Researcher: The target is the YopX protein domain-containing protein from Nitunavirus.

Target sequence: MIPIRVWDQQNHMMHYLSDDPVALTVTISDDSWFLGHGHYGLVTDYNSGALMLGTDQFDTGDRELTKGDRIYANDIVLQEEQAPGNPTGILKIVGIVKMLDGAWVIDTGSEAVPLFSETATNTILGDVFTTPYLTEALGCERQQKYS

Starting minibinder: MLRESLLGRRKGKFRPKKPVNIDTGKKTLEVVEEVETLEEAFRLVDELKEEVKDLPGFDALPSYDRSEKRYYVVVAKLD

Folding the sequences together gives this model.
Amino acid sequence: MIPIRVWDQQNHMMHYLSDDPVALTVTISDDSWFLGHGHYGLVTDYNSGALMLGTDQFDTGDRELTKGDRIYANDIVLQEEQAPGNPTGILKIVGIVKMLDGAWVIDTGSEAVPLFSETATNTILGDVFTTPYLTEALGCERQQKYS
Amino acid sequence: MLRESLLGRRKGKFRPKKPVNIDTGKKTLEVVEEVETLEEAFRLVDELKEEVKDLPGFDALPSYDRSEKRYYVVVAKLD
């Protein structure tokens, strides 16, 4: 099953379809979609919201033993990886999660790197709807640590 | 006026287990109440919007804590 979340512009709220104990329903047709709730009725639609797919990757920051939250399209993610050949260097990438050429990537605005990496960790910082100001911090950097 | 309002009655009774942050850019947010369902959140938001309608820059919004799978209702001050 493909995970779905919906941004609700009017309520400034993200709806995660799998998490509501009273089922949320997305209806999709050729050129439109809408989000409904069984007791409330129409919540939002393609004119007033954004429908997003979830990836198969999860936030793993400091959670070495358990999976964190699922990463969705339009999440803003920090990816950290130990620089090869430099034990004190850490490569940091902050970008927006997008589908590119059939693969999930982190898009920094100037480059895109794979979301999946066996040698890196991903941390959800926010998303382009809830925390749009984080899009000002996109990029790639190397961080040196001294001890 | 917020006498005997949901806002006044709830401040002393409800202390969220962790702060709920709604970052809508330029709003100042105060957490009011935790509820169990989206329907309850929407109803409470509608009530709070009525209570703050005469206060300049105030609004009420729902929020969702993804880790606890709990809904919160906040009073926001629009900048």
């Amino acid at each position: 099953m493909i995970p779905i979340r919906v941004w609700d512009q009017q309520n400034h709220m993200m709806h995660y379809l799998s998490d509501d104990p009273v089922a949320l329903t997305v209806t999709i047709s050729d050129d439109s979609w809408f989000l409904g709730h069984g007791h409330y009725g129409l919540v939002t639609d393609y004119n007033s919201g954004a429908l997003m797919l979830g990836t198969d990757q999860f936030d793993t920051g400091d959670r070495e033993l358990t999976k964190g939250d699922r990463i969705y399209a339009n999440d803003i993610v920090l990816q950290e990886e130990q620089a090869p050949g430099n034990p004190t260097g850490i490569l940091k990438i902050v970008g927006i999660v997008k589908m590119l050429d059939g693969a999930w990537v982190i898009d920094t605005g100037s480059e895109a790197v794979p979301l999946f990496s066996e040698t890196a960790t991903n941390t959800i910082l926010g998303d382009v709807f809830t925390t749009p100001y984080l899009t000002e911090a996109l990029g790639c950097e190397r961080q040196q640590k001294y001890s | 006026m917020l006498r005997e309002s949901l806002l006044g009655r709830r401040k002393g009774k409800f202390r969220p287990k962790k702060p709920v942050n709604i970052d809508t850019g330029k709003k100042t947010l105060e957490v009011v109440e935790e509820v169990e369902t989206l329907e309850e959140a929407f109803r409470l938001v509608d009530e709070l919007k009525e209570e703050v309608k005469d206060l300049p820059g105030f609004d009420a919004l729902p929020s969702y804590d993804r880790s606890e799978k709990r809904y919160y209702v906040v009073v926001a001050k629009l900048d």

Modeller: All structures and binding effects here are computed, not measured.

Researcher: Is F42Y+K69E worth keeping in the binder?

Modeller: No, predicted binding declines sharply, and no reliable pose emerges. In the starting baseline, helix residue F42 rests against target N11 and Y40, while strand residue K69 forms a salt bridge with target D19. Glutamate could repel D19, and tyrosine's hydroxyl may fit poorly, but the two effects can't be separated.

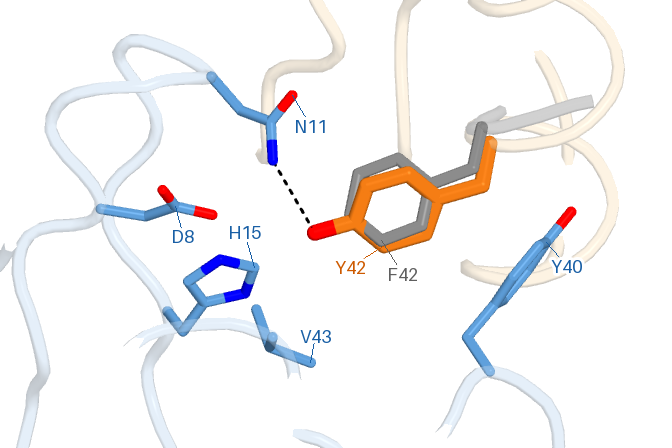
F42Y beside target N11, H15 and Y40, with the old side chain gray, the new one orange and target residues blue. Only one of the repeated predictions is pictured each time, with dashes for its possible hydrogen bonds; some don't hold up in repeat predictions, and the text doesn't count them.

Researcher: Does F42L alone bind more strongly than the baseline?

Modeller: Yes, stronger binding is predicted, making it the new baseline. Position 42 keeps target Y40 and trades N11 for V43, so a smaller hydrophobic side chain seems to fit better. The pose shifts: binder I22 reaches target H12 and binder R43 engages H39 and Y40, while binder Y64 and R66 lose some contacts.

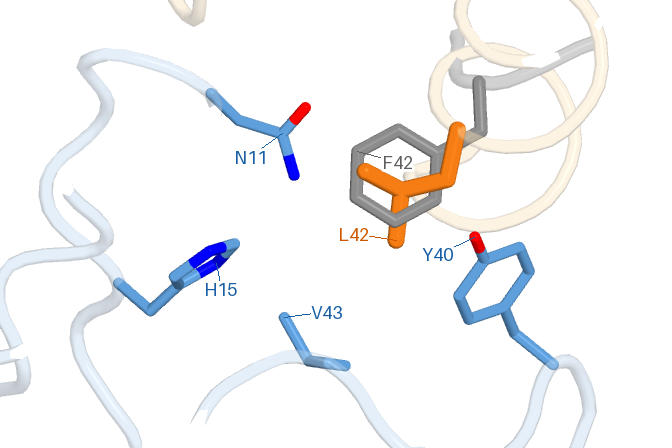
F42L with target N11, H15, Y40 and V43.

Researcher: Is P62L+Y64L likely to hurt the interaction?

Modeller: Yes, badly in the prediction, which finds no dependable pose. On the binder's second strand, P62 lies against target N11 and M13, and Y64 against M13 and D19. Leucines stay hydrophobic but probably can't reproduce the shape of those rings.

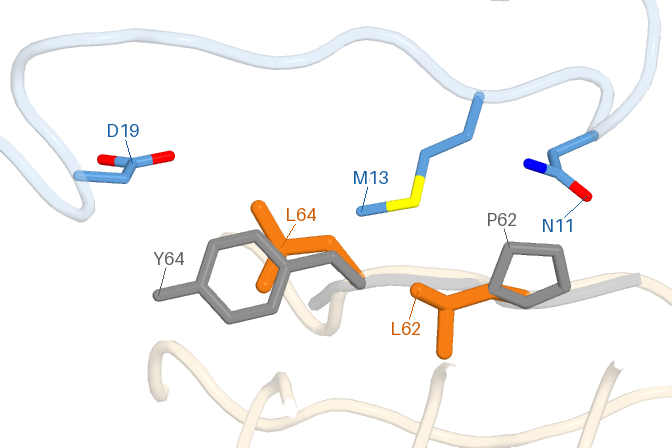
P62L+Y64L laid onto the earlier pose, with target N11, M13 and D19.

Researcher: Would D23P+K49R be worth adopting?

Modeller: Yes, modelled binding improves, and both join the baseline. Binder loop residue D23 has no steady partner, whereas proline sits against target H12, which binder I22 and L61 now leave. On the helix, K49 only grazes target Q10 and N11, while arginine hydrogen-bonds to the Q10 backbone and to N11, plausibly through its longer reach. Either mutation could account for the gain.

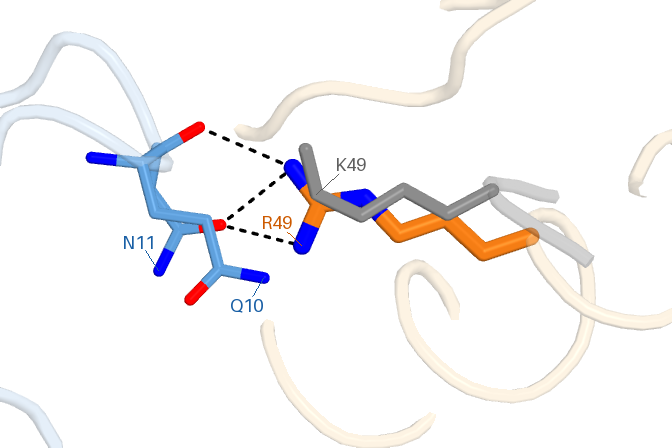
K49R with target Q10 and N11.

Researcher: Does K26F strengthen binding?

Modeller: No, predicted binding roughly matches the baseline, so K26 stays. This binder loop position goes from having no steady contact to touching target H12, but binder L38 and Y64 lose target M13. The gain and losses may cancel.

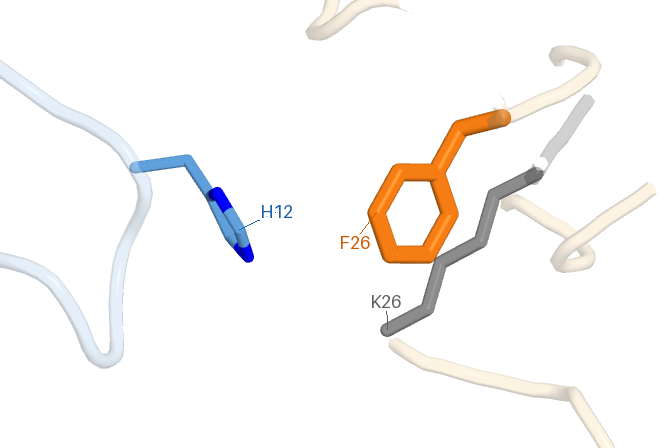
K26F with target H12.

Researcher: Might L42R+Y71R harm the interaction?

Modeller: Yes, a large loss is predicted, with no trustworthy pose. Binder L42 nestles against target Y40 and V43, and Y71, on the third strand, against M13. Both mutations put charge onto largely nonpolar contacts, a likely source of trouble.

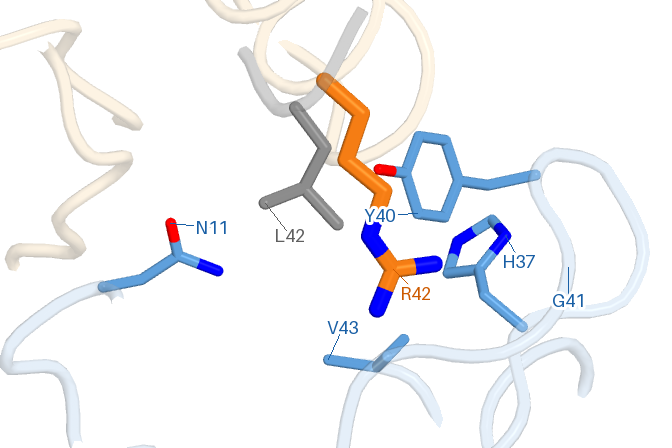
L42R laid onto the earlier pose, near target H37, Y40 and V43.

Researcher: Should we keep D46N+R49K?

Modeller: No, computed binding declines. On the binder's helix, N46 retains aspartate's hydrogen bond to target Y40 but not its packing. K49 gives up arginine's hydrogen bonds and merely brushes target Q10 and N11. This supports a role for R49, though D46N may share the blame.

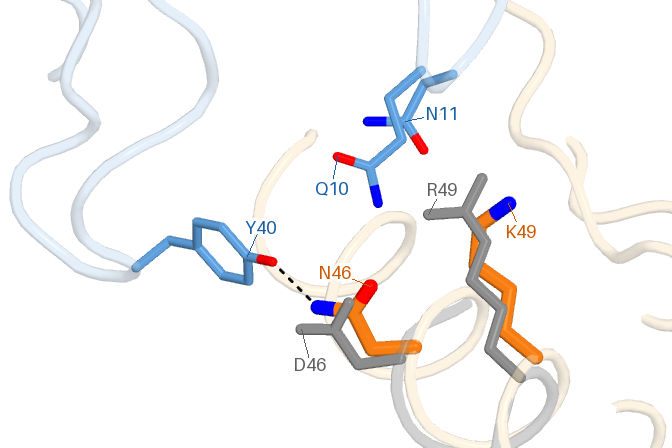
D46N+R49K with target Q10, N11 and Y40.

Researcher: Does P23Q+L42S bind better than the baseline?

Modeller: No, predicted binding weakens greatly, and the pose becomes uncertain. The binder loses the proline that meets target H12 and the leucine that covers Y40 and V43. Serine is probably too small and polar for that patch, although the loop change may also matter.

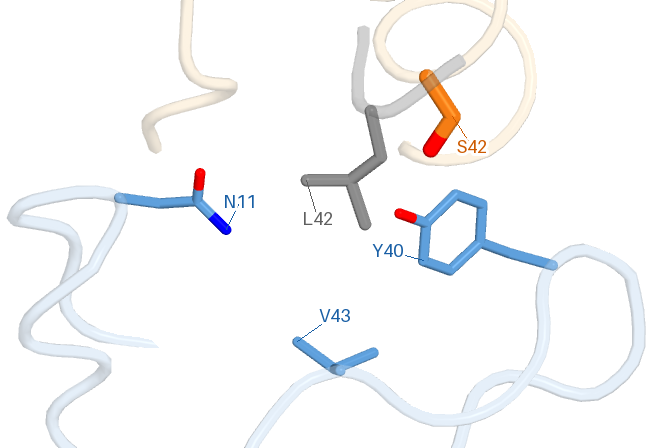
L42S laid onto the earlier pose, with target N11, Y40 and V43.

Researcher: Is L38Y+V45G likely to hurt?

Modeller: Yes, severely, according to a prediction that settles on no firm pose. Binder L38 fits among target M13, H15 and H37, where tyrosine may be too bulky. Binder V45 hardly reaches target N11, but glycine could destabilize the helix carrying both residues.

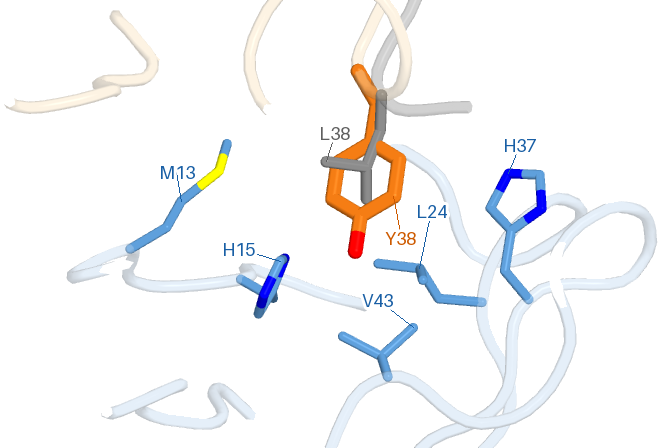
L38Y among target M13, H15, L24 and H37.

Researcher: Would P23M+S63D be worth carrying forward?

Modeller: No, predicted binding drops. Methionine gives up proline's contact with target H12 and only skims Y133, while binder L61 returns to H12. Binder strand position 63 has no steady partner either way, so the contacts don't reveal what aspartate does.

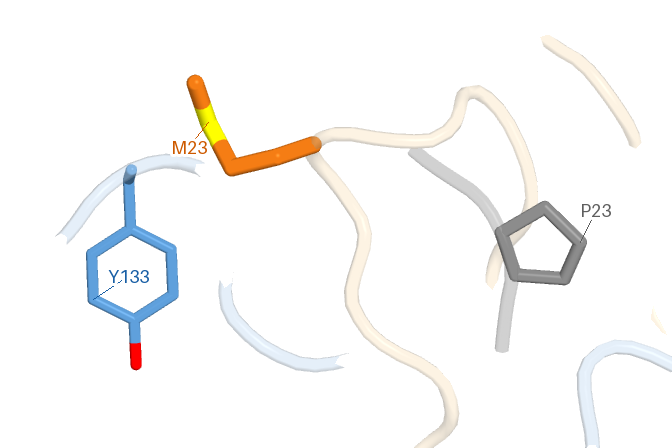
P23M near target Y133, with the old binder laid onto the new pose.

Researcher: Does L61A+R66G give stronger binding?

Modeller: No, modelled binding is far weaker, with no convincing pose. Binder strand residue L61 touches target N11, and loop residue R66 lies against Y16 and forms a salt bridge with D19. Trimming both presumably costs packing and charge pairing, and glycine may loosen the loop.

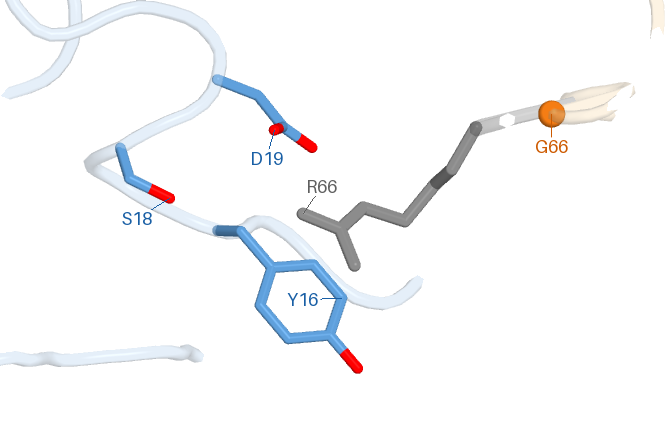
R66G with target Y16, S18 and D19.

Researcher: Could P23E+R43K damage the interaction?

Modeller: Yes, it is predicted to hurt. On the binder's helix, K43 preserves arginine's hydrogen bond to the target H39 backbone and its packing against Y40. E23 loses proline's contact with target H12. That is the visible difference, but it needn't be the cause.

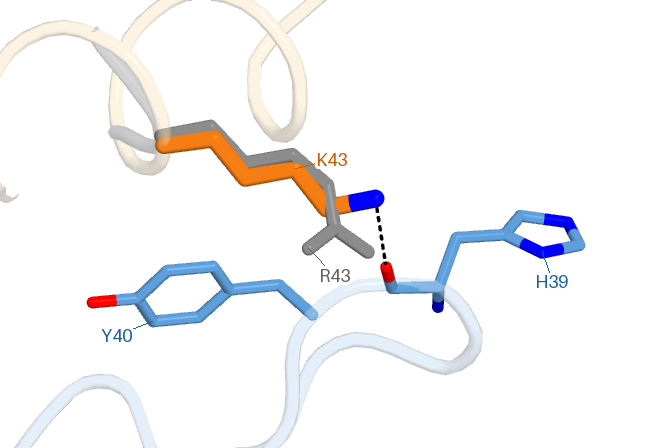
R43K with target H39 and Y40.

Researcher: Is P23E+P62I worth keeping?

Modeller: Yes, predicted binding improves, and the pair enters the baseline. Binder E23 again has no steady partner. I62 keeps proline's packing against target N11 and M13 and adds a backbone-to-backbone hydrogen bond with N11. Binder L61 leaves N11, while binder P19 gains target T131, and N21 packs against F129 and hydrogen-bonds to its backbone. Isoleucine suits strands and has the backbone NH that proline lacks, so it plausibly drives the gain, though it isn't tested alone.

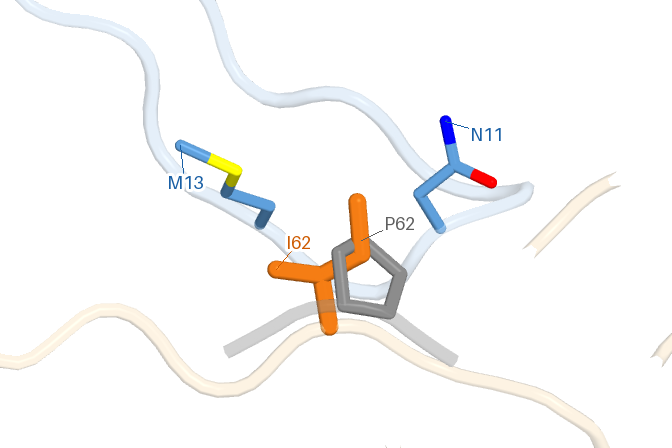
P62I with target N11 and M13.

Researcher: Does L38V+I62L improve on the baseline?

Modeller: No, computed binding falls steeply, leaving no reliable pose. Binder L38 now touches target M13, H15, L24 and H37, and valine may be too short to span them. Leucine at 62 still has a backbone NH, so any harm there probably reflects side-chain shape or weaker strand preference.

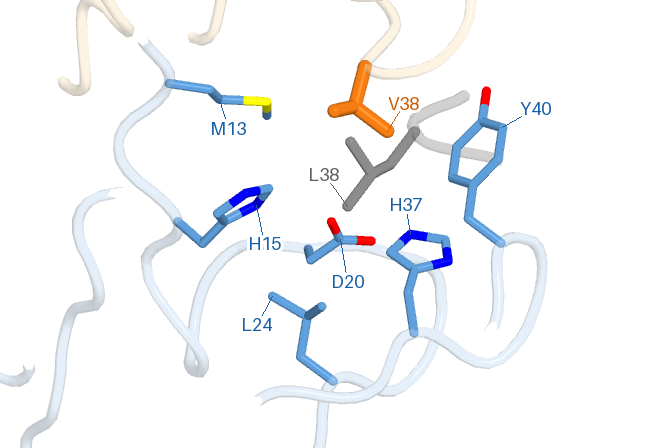
L38V among target M13, H15, L24 and H37.

Researcher: Is L42A+Y71F likely to weaken the interaction?

Modeller: Yes, a large drop is expected, and no pose is credible. Alanine probably leaves a gap where binder L42 meets target Y40 and V43. F71 keeps the ring that lies against target M13 and looks milder, but its missing hydroxyl can't be cleared of blame.

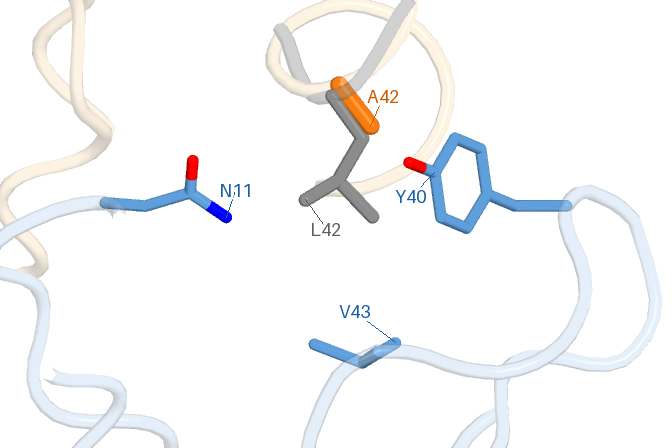
L42A laid onto the earlier pose, with target N11, Y40 and V43.

Researcher: Would N21A+L42F be worth adopting?

Modeller: No, predicted binding declines sharply. Binder loop residue N21 contacts target W7, H12, F129, T130 and P132, whereas alanine just grazes H12 and T130 and loses the hydrogen bond to F129. F42 adds target H15 and H37 to Y40 and V43, yet binder R43 loses its packing on target Y40, and binder Y64 its packing on D19. Both the shortened loop residue and the bulkier ring may contribute.

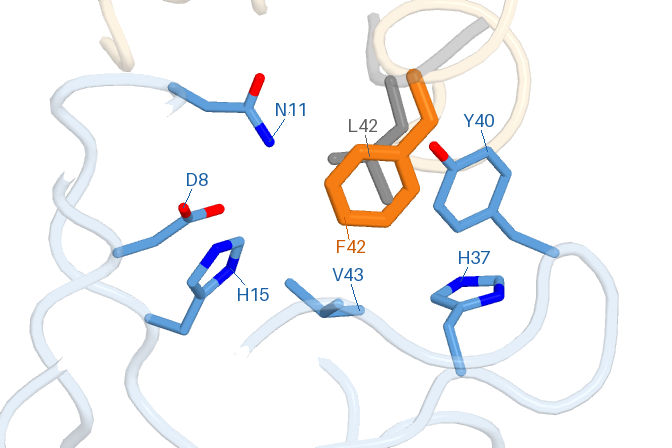
L42F among target H15, H37, Y40 and V43.

Researcher: Which design is best overall?

Modeller: The one carrying D23E+F42L+K49R+P62I relative to the start. It is predicted to bind far better, with a confidently modelled interface.

Its sequence: MLRESLLGRRKGKFRPKKPVNIETGKKTLEVVEEVETLEEALRLVDELREEVKDLPGFDALISYDRSEKRYYVVVAKLD

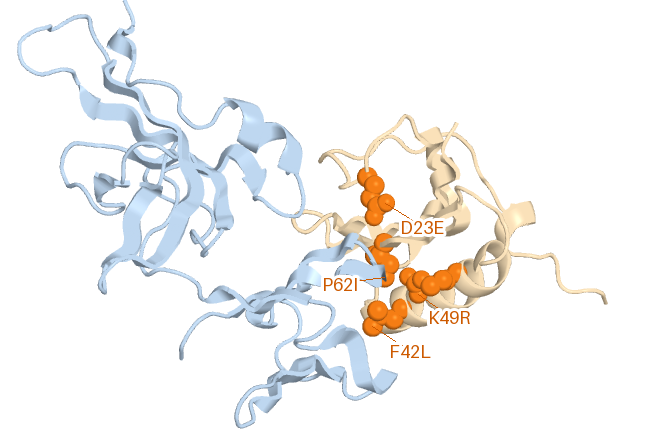
The final complex, with the target pale blue, the binder pale orange and side chains that differ from the start as orange spheres.

Researcher: What does this target want from a binder?

Modeller: The predictions favor medium-sized hydrophobic side chains on the binder's helix: L38 against target M13, H15, L24 and H37, and L42 against Y40 and V43. Around them they favor hydrogen bonding, from binder R43 to the target H39 backbone, D46 to Y40, and R49 to Q10 and N11.

On the binder's sheet, they favor I62, with its backbone free to pair with target N11, and aromatic Y64 and Y71 over M13. Target D19 suits polar or positive partners, here binder Y64 and R66. In the loop, binder P19 and a polar N21 hold the target's F129 to Y133 stretch.

They argue against aromatic, charged or tiny residues at binder position 42, resizing L38, leucine at 62, and removing positive charge near target D19. Most of these warnings come from paired mutations, so the preference for leucine over phenylalanine at 42 is the most direct lesson.